The target is a DUF3194 domain-containing protein from Candidatus Thorarchaeota.

Target sequence: MREMNPILSIGLPELSEEVIEQLTEECEAQVSKFILKKIPEKSIDTLFVSCTLELQDSQLDLDVQLEITQLFDTGHSLEDLLQEATNFGVEWLENQLTEMKNK

Starting antibody Fv, numbered sequentially along each chain: VH: EVQLQESGPSLVKPSQTLSLTCSVTGVSVDRGYLNWIRKFPGNKFEYMGYINLVGYPYYNPSLKSRISFTRDTSKNQFYLKLNSVTTEDTATYYCAIRRRFIWGAGTTVTVSS VL: DVVMTQSPVSLPVSLGDQASISCRSSQSLLYSNGNNYLHWFLQKPGQSPKLLIYKASRRSSGVPDRFSGSGSGTDFTFKISRVEAEDLGVYFCFQSLQALITFGGGTKLEIK

Predicted starting complex, target first:
């Protein structure tokens, strides 16, 4: 199944390059924290989280790339975790944009 | 403006440990993935690995037994330690921010007796 | 490791010519989000690498539109529509699909 990079088009607030960069950096941190709450840190072999934001035709495209591997099995489905983490990142960003718009 | 500057010895003897420092300005070392990359003579690049936002390292498997990364958020510095070097470790070493494609100027290290 | 094979090794051109560089990967670089994590950069002597094309086909900020990239999966092409003197140097592809980045061997663009 293709992980979608949703286009965030509804009611975008005013976004400077500086704000976009700050949102991107915080999104990466939030997704990383989400993953670390779900699996034991000591089990992690690779944890890679990359977020990018691009503005095209008044739509904000969030690109999320994840890679997780474990040193030993903890009973977690890494495929499910990757999808959950991606969804969390999208939801977190949408909430941030909504809060910025309502101010 | 974000800037990265590598520093350390230009000459290291075989079997010694190579220690390099990446000094970062314009952004905190805990924002974004910091990397070490080296370029051998002959235009061959090798990715050495990264340290992630929370300080957890990833190392190239070919180097994993001899390499370590650390960082110091108070000095805003990112460090490379490569043990037991040989002449095959002669290269230009770069630190970089992975997501933004921002590289330092590089520092050339020669391993020779 | 994902092996990146770049050709040609050297590409002599006349100014104003089109240049074309191939990059092939040992496994697909297409991620489940629909993006190919294949990128192109230029390094000139004594300078830091400069990103030109990212995610196969997107131009980096400030890069002229004479530079383009295409391809998907395992086969990728980089093109310069009209080579200018400032375009000379060594071009590299690399993949970032995995935590372990791997690079092509480079293509030296030079005046014939």
């Amino acid at each position: 199944m293709r992980e979608m990079n949703p286009i965030l088009s509804i009611g975008l607030p005013e976004l400077s390059e500086e704000v976009i960069e700050q949102l991107t950096e915080e999104c990466e941190a939030q997704v990383s924290k989400f993953i670390l709450k779900k699996i034991p840190e000591k089990s992690i072999d690779t944890l890679f989280v990359s977020c990018t934001l691009e503005l095209q035709d008044s739509q904000l495209d969030l690109d999320v790339q994840l890679e997780i591997t474990q040193l030993f099995d903890t009973g977690h489905s890494l495929e499910d975790l990757l999808q959950e983490a991606t969804n969390f990142g999208v939801e977190w960003l949408e909430n941030q944009l909504t809060e910025m718009k309502n101010k | 403006e974000v800037q990265l500057q590598e520093s350390g010895p230009s000459l290291v003897k075989p079997s010694q440990t190579l220690s390099l420092t990446c000094s970062v300005t314009g952004v905190s070392v805990d924002r974004g993935y910091l990397n070490w990359i080296r370029k051998f003579p002959g235009n061959k690049f090798e990715y050495m690995g990264y340290i992630n936002l929370v300080g957890y390292p990833y190392y190239n498997p070919s180097l994993k037994s001899r390499i370590s990364f650390t960082r110091d958020t108070s000095k805003n510095q990112f460090y490379l330690k490569l043990n037991s070097v040989t002449t095959e470790d002669t290269a230009t070493y770069y630190c970089a921010i992975r997501r933004r494609f921002i590289w330092g100027a590089g520092t050339t290290v020669t391993v020779s007796s | 490791d994902v092996v990146m094979t770049q050709s040609p090794v050297s590409l002599p051109v006349s100014l104003g010519d089109q240049a074309s560089i191939s990059c092939r990967s040992s496994q697909s670089l297409l991620y489940s989000n629909g993006n190919n994590y294949l990128h192109w950069f230029l390094q000139k002597p004594g300078q830091s690498p400069k990103l030109l094309i990212y995610k196969a086909s997107r131009r980096s900020s400030g890069v002229p539109d004479r530079f383009s990239g295409s391809g998907s999966g395992t086969d990728f092409t980089f093109k310069i529509s009209r080579v200018e003197a400032e375009d000379l140097g060594v071009y590299f592809c690399f993949q970032s699909l995995q935590a372990l980045i791997t690079f092509g061997g480079g293509t030296k663009l030079e005046i014939k």

All structures and binding effects described here were computed, not measured.

## Design 1

With heavy-chain R98->E / light-chain S32->T introduced, predicted affinity for the target fell sharply. R98, in CDR-H3, had packed on target F48, while S32, in CDR-L1, had only grazed the target's first three residues. The mutant could not be placed on the target with confidence, so there were no new contacts to inspect. I suspect the charge reversal, since glutamate is a poor match for such an acidic target, but the two mutations were not separated. The starting design remained the reference.

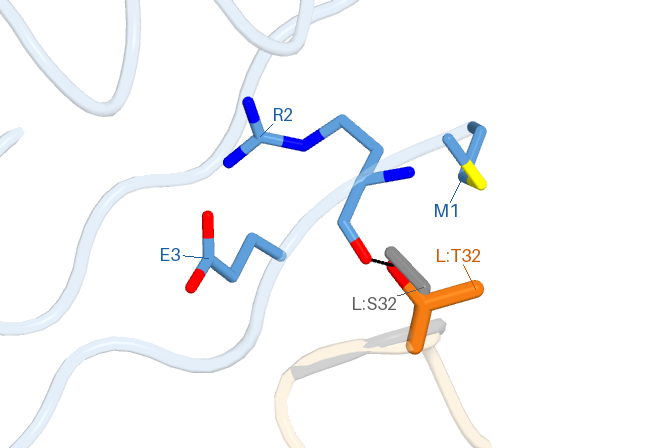
Light-chain S32->T beside target M1, R2 and E3, with the old side chain in gray, the new one in orange and the target's residues in blue. Each close-up shows one of several predicted models, with close polar atoms joined by dashes; a bond that most other predictions lack is treated as absent in the text.

## Design 2

Light-chain Y37->W / R58->G was a probable impairment of binding. Y37, in CDR-L1, had hydrogen-bonded to target D63 and packed on Q65; tryptophan did neither and merely brushed target T52. Glycine in CDR-L2 gave up the salt bridge from R58 to target E54. Light-chain Y31 and N33 also lost their hydrogen bonds to the target backbone. New heavy-chain packing against the target helix apparently could not make up for these losses, and neither mutation was kept.

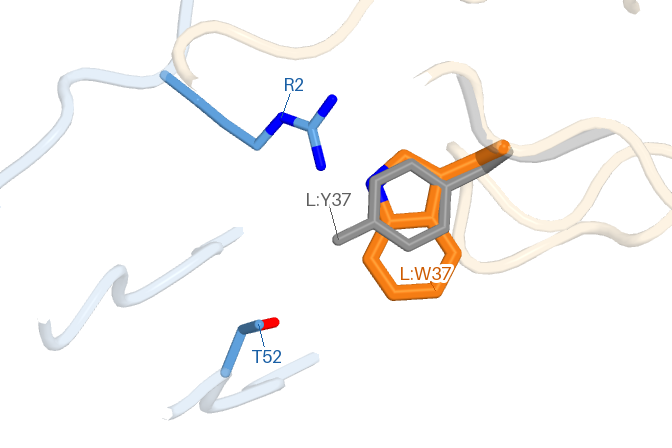
Light-chain Y37->W near target R2 and T52, with the old binder laid onto the new pose.

## Design 3

Predicted affinity after heavy-chain Y33->N / L53->P was essentially unchanged. Y33, in CDR-H1, had packed on target F48 and V49 and hydrogen-bonded to the V49 backbone. Asparagine lost the packing but kept the bond. In CDR-H2, proline abandoned the contacts of L53 with target E28 and A29. This suggested that the packing at both positions was dispensable, at least with the backbone bond intact. The reference stayed as it was.

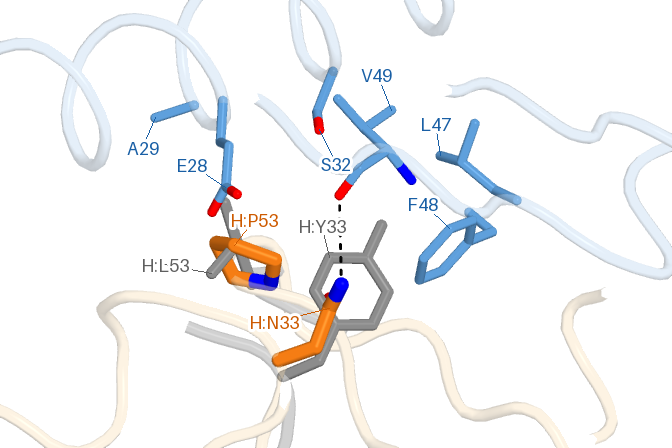
Heavy-chain Y33->N / L53->P with target E28, A29, F48 and V49.

## Design 4

The light-chain variant Y31->H / Y37->W showed a computed loss in affinity. Y31, in CDR-L1, had packed on target Q65 and hydrogen-bonded to the backbone of target L66, whereas histidine lay against target E3. W37 retained packing on target Q65 but not the bond to D63. Light-chain N33 also let go of the target V64 backbone, and heavy-chain R31 lost its salt bridge to target E25. A weakened hold on the target's strand seemed the likely cause, and the pair was dropped.

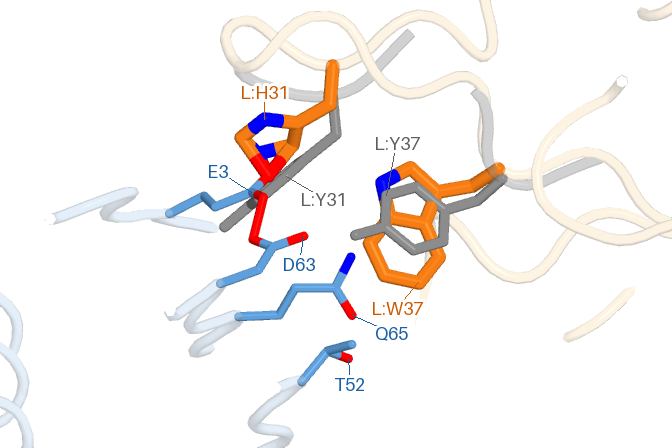
Light-chain Y31->H / Y37->W with target E3, D63 and Q65, the old binder laid onto the new pose.

## Design 5

Heavy-chain V54->I / R99->K left the antibody a stronger predicted binder. R99, in CDR-H3, had formed salt bridges with E21, E25 and E28 on the target helix. Lysine kept only the one to E28, but hydrogen-bonded to target T24 and the C51 backbone and packed on T52. Its compact ammonium group thus linked helix and strand, which may have been worth more than extra salt bridges.

I54, in CDR-H2, only skimmed target L36 and L47, and light-chain R58 gained a salt bridge to target D61. The lysine made the more conspicuous change, although it was not tested alone. This design became the reference.

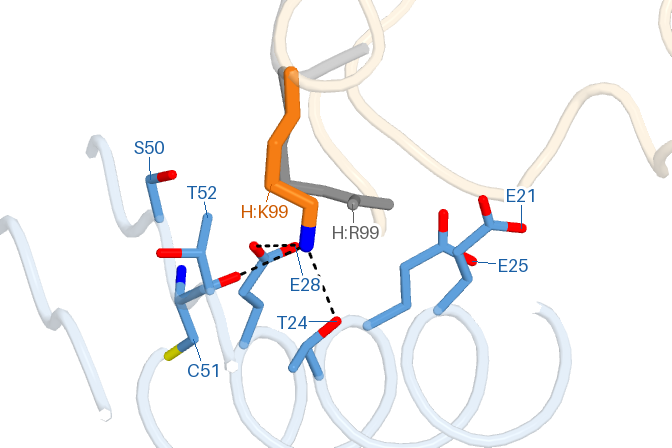
Heavy-chain R99->K among target E21, T24, E25, E28, C51 and T52.

## Design 6

With light-chain Y31->F introduced, modelled affinity fell. Only a hydroxyl was removed, yet both the hydrogen bond to the target L66 backbone and the packing on Q65 disappeared. Nearby, light-chain N33 lost its bond to the target V64 backbone. I infer that the hydroxyl anchored the ring and helped hold CDR-L1 against the strand. Tyrosine was retained.

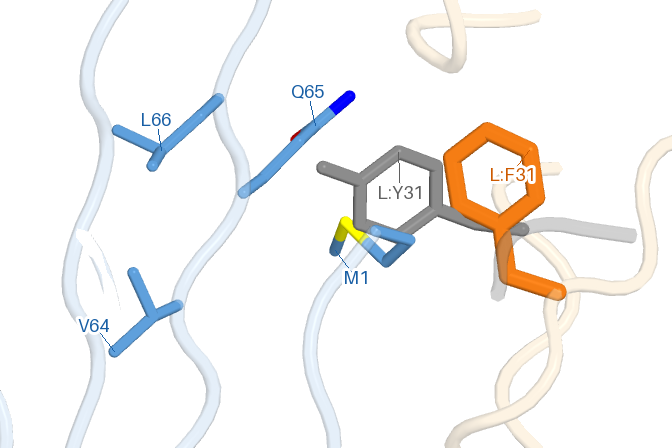
Light-chain Y31->F beside target V64, Q65 and L66.

## Design 7

Light-chain L97->V was a probable improvement in binding. This CDR-L3 residue hydrogen-bonded to target Q65 through its own backbone both before and after, so the contacts did not explain the gain. A beta-branched side chain might have steadied the loop, but that is conjecture. V97 joined the reference.

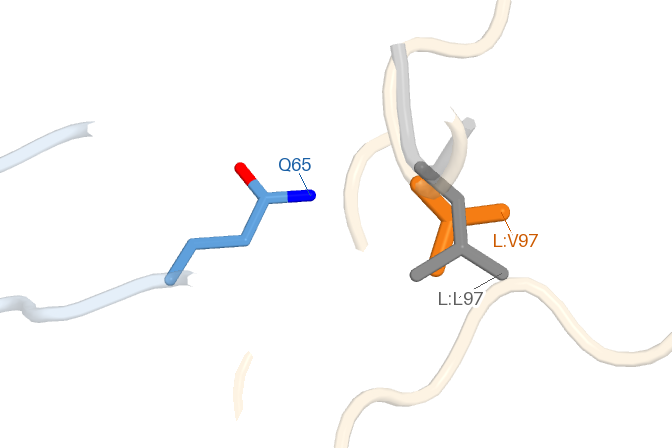
Light-chain L97->V next to target Q65.

## Design 8

Expected affinity after heavy-chain I54->V / light-chain Y31->H was reduced. Reverting to valine changed little, as both side chains made only marginal contact with target S32 and L36. Histidine, however, lost the bond to the target L66 backbone and scarcely reached Q65. It can donate a hydrogen bond, but is probably too short to stand in for tyrosine here. Given design 6, I would attribute the loss mainly to that position. Neither mutation was carried forward.

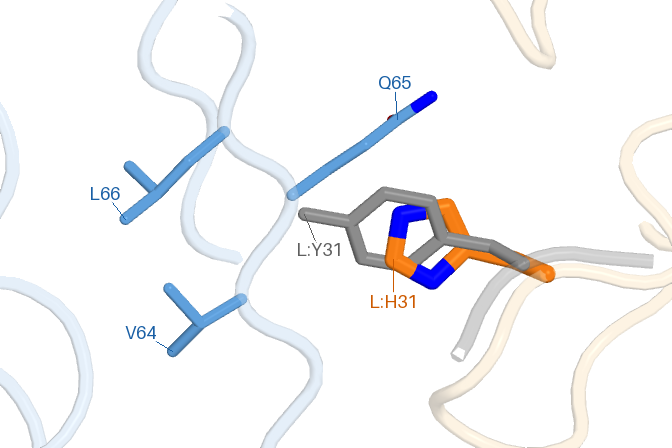
Light-chain Y31->H with target V64, Q65 and L66.

## Design 9

The light-chain variant G34->N showed no real change in computed affinity. The CDR-L1 glycine had hardly touched target E3, and asparagine formed a hydrogen bond to it. Light-chain K55 also picked up a salt bridge to target E54. A bond to the target's N-terminal segment, which may well be mobile, perhaps earned little over hydration. The reference kept its glycine.

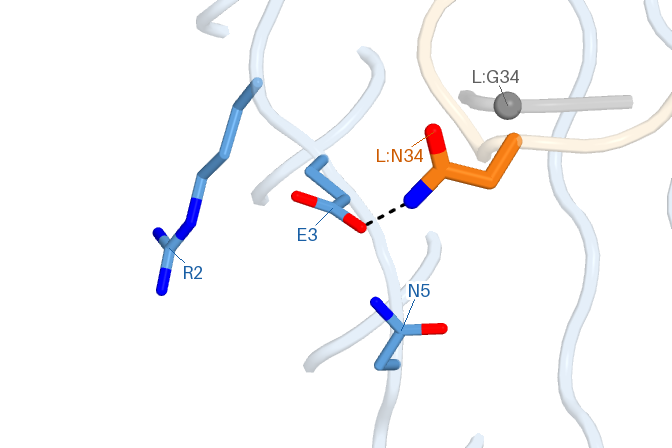
Light-chain G34->N near target R2, E3 and N5.

## Design 10

Heavy-chain Y56->L / light-chain L30->V left the antibody about equally good in predicted binding. In the reference, Y56 of CDR-H2 had packed on target L36 and E41 and hydrogen-bonded to E41. Leucine kept only the E41 packing, while heavy-chain I54 took up contact with target L36 and heavy-chain N52 bonded to the target L47 backbone. Light-chain position 30 made no stable contact with either side chain. The tyrosine therefore looked replaceable, but this pair was not adopted.

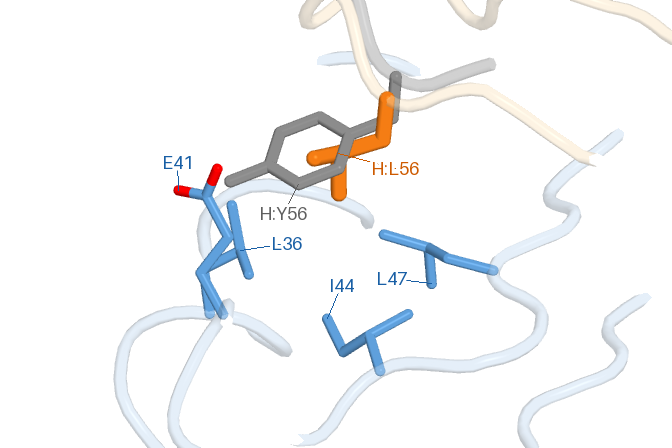
Heavy-chain Y56->L with target L36, E41, I44 and L47.

## Design 11

With heavy-chain L53->S / Y56->I introduced, predicted affinity rose. Serine gave up leucine's packing on target E28 and A29, and I56 packed on target L36 and E41 without tyrosine's hydrogen bond. Between them, heavy-chain I54 now settled onto target A29 and S32. The smaller neighbors may have let CDR-H2 seat better on the helix, though neither mutation can be credited alone.

Light-chain A99 also gained packing on target F48. Light-chain N33 and Y37 lost their hydrogen bonds to target D63, so those bonds seemed inessential. This design became the reference.

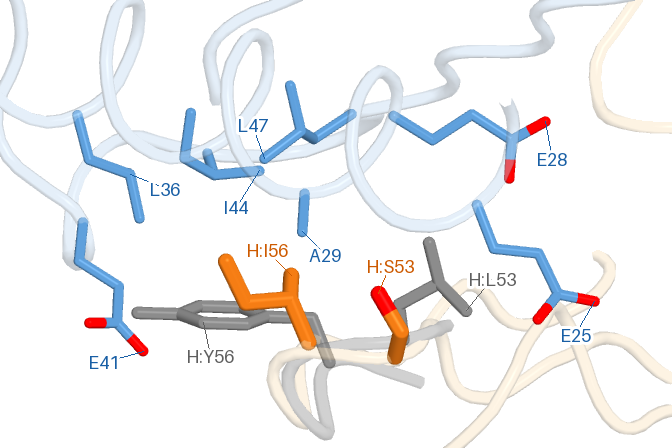
Heavy-chain L53->S / Y56->I against target E28, A29, L36 and E41.

## Design 12

Heavy-chain I56->V was probably neutral for binding. Valine, one carbon smaller, exchanged packing on target L36 and E41 for packing on target L47. This patch apparently offered an aliphatic side chain more than one place to rest. Isoleucine stayed in the reference.

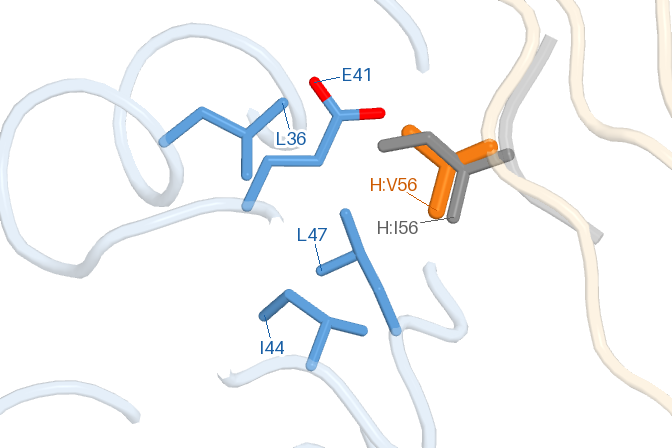
Heavy-chain I56->V among target L36, E41, I44 and L47.

## Design 13

Computed affinity after heavy-chain Y33->F / Y50->R was greatly reduced. Both tyrosines had packed on target F48 and hydrogen-bonded to the strand's backbone, Y33 at target V49 and Y50, from CDR-H2, at target L47. F33 lay against target E28 instead, and R50 kept the F48 packing without the bond. The pose shifted, and heavy-chain R98 lost target F48 while K99 lost its bond to target T24.

Backbone hydrogen bonds have strict geometry, so removing two together plausibly cost the heavy chain its register. Both tyrosines were retained.

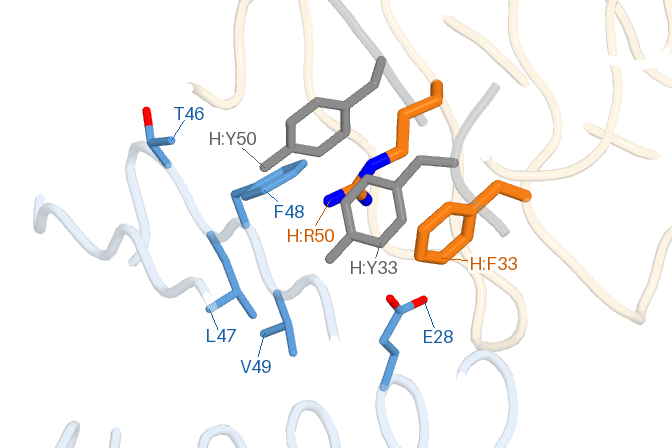
Heavy-chain Y33->F / Y50->R with target E28, L47, F48 and V49.

## Design 14

The variant heavy-chain Y33->V / light-chain Y31->N showed a predicted loss in affinity. Valine, with no polar group, lost the target V49 backbone bond and the F48 packing, and only grazed target E28. N31 made no lasting contact, giving up target Q65 and L66. Light-chain N33 and Y37 regained their bonds to target D63, but N33 lost the target V64 backbone. Side-chain bonds seemed a poor trade for backbone ones, and the reference was unchanged.

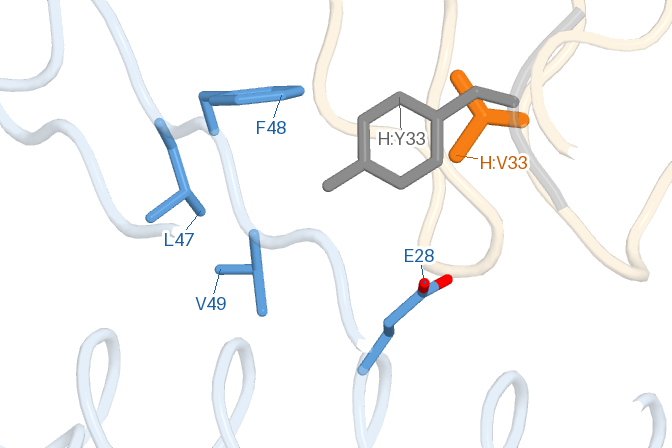
Heavy-chain Y33->V near target E28, F48 and V49.

## Design 15

Heavy-chain I54->W / light-chain N33->A left the antibody a weaker predicted binder. Tryptophan kept isoleucine's packing on target A29, S32 and K33, and added L36 and a hydrogen bond to the A29 backbone. Alanine could not make N33's bond to the target V64 backbone and lay against target M1 instead. Light-chain K55 also lost its salt bridge to target D63. The light-chain losses were the more obvious explanation, though tryptophan's bulk could also have hurt. Neither mutation was kept.

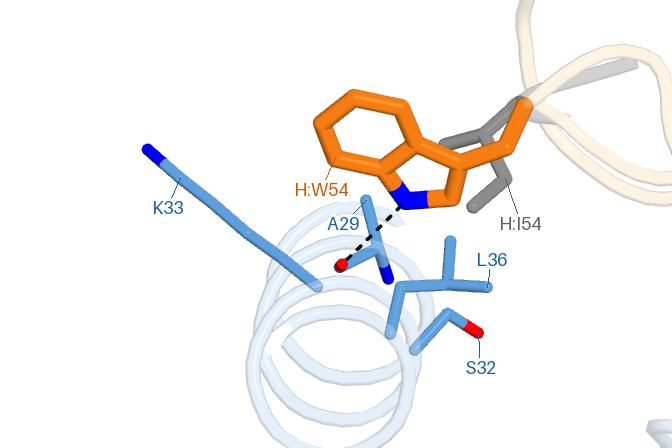
Heavy-chain I54->W against target A29, S32, K33 and L36.

## The final design

The best overall was design 11, predicted to bind far better than the start and modelled with a confident interface. It carried heavy-chain L53->S / V54->I / Y56->I / R99->K and light-chain L97->V.

Final sequence: VH: EVQLQESGPSLVKPSQTLSLTCSVTGVSVDRGYLNWIRKFPGNKFEYMGYINSIGIPYYNPSLKSRISFTRDTSKNQFYLKLNSVTTEDTATYYCAIRKRFIWGAGTTVTVSS VL: DVVMTQSPVSLPVSLGDQASISCRSSQSLLYSNGNNYLHWFLQKPGQSPKLLIYKASRRSSGVPDRFSGSGSGTDFTFKISRVEAEDLGVYFCFQSVQALITFGGGTKLEIK

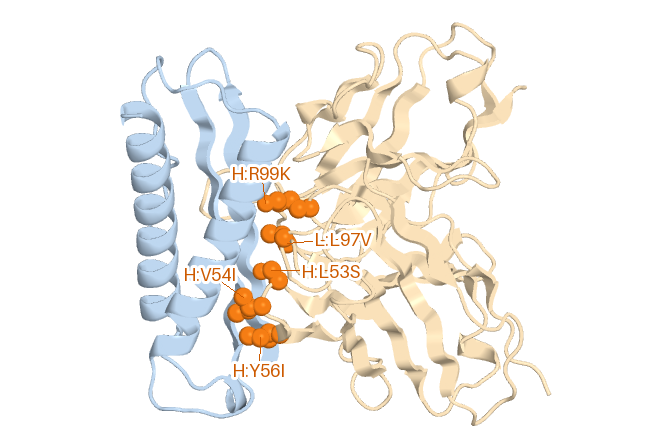
The final complex, with the target in pale blue, the binder in pale orange and the side chains that differ from the start as orange spheres.

## What this target wants

Above all, the predictions favored hydrogen bonds to the backbone of the target's strands. Heavy-chain Y33 and Y50 bound target V49 and L47, while light-chain Y31 and N33 bound target L66 and V64. The evidence was clearest for light-chain Y31, where even phenylalanine fell short. At heavy-chain 33, asparagine preserved the bond and was tolerated.

The favored designs met the acidic surface with basic residues: heavy-chain R31, K99 and R100 at target E25, E28 and E21, and light-chain K55 and R58 at target D63 and E54. They also kept heavy-chain R98 on target F48. Against the helical patch from target A29 to E41, they placed modest aliphatic side chains at heavy-chain 54 and 56, beside a small residue at 53. Valine was preferred to leucine at light-chain 97.

The main thing to avoid is removing the polar groups that reach the target backbone. Glutamate at heavy-chain 98, arginine at heavy-chain 50, glycine at light-chain 58, and tryptophan at light-chain 37 or heavy-chain 54 also appeared only in weaker predicted binders, though always with a second mutation. Extra contacts with the target's N-terminus brought no predicted benefit.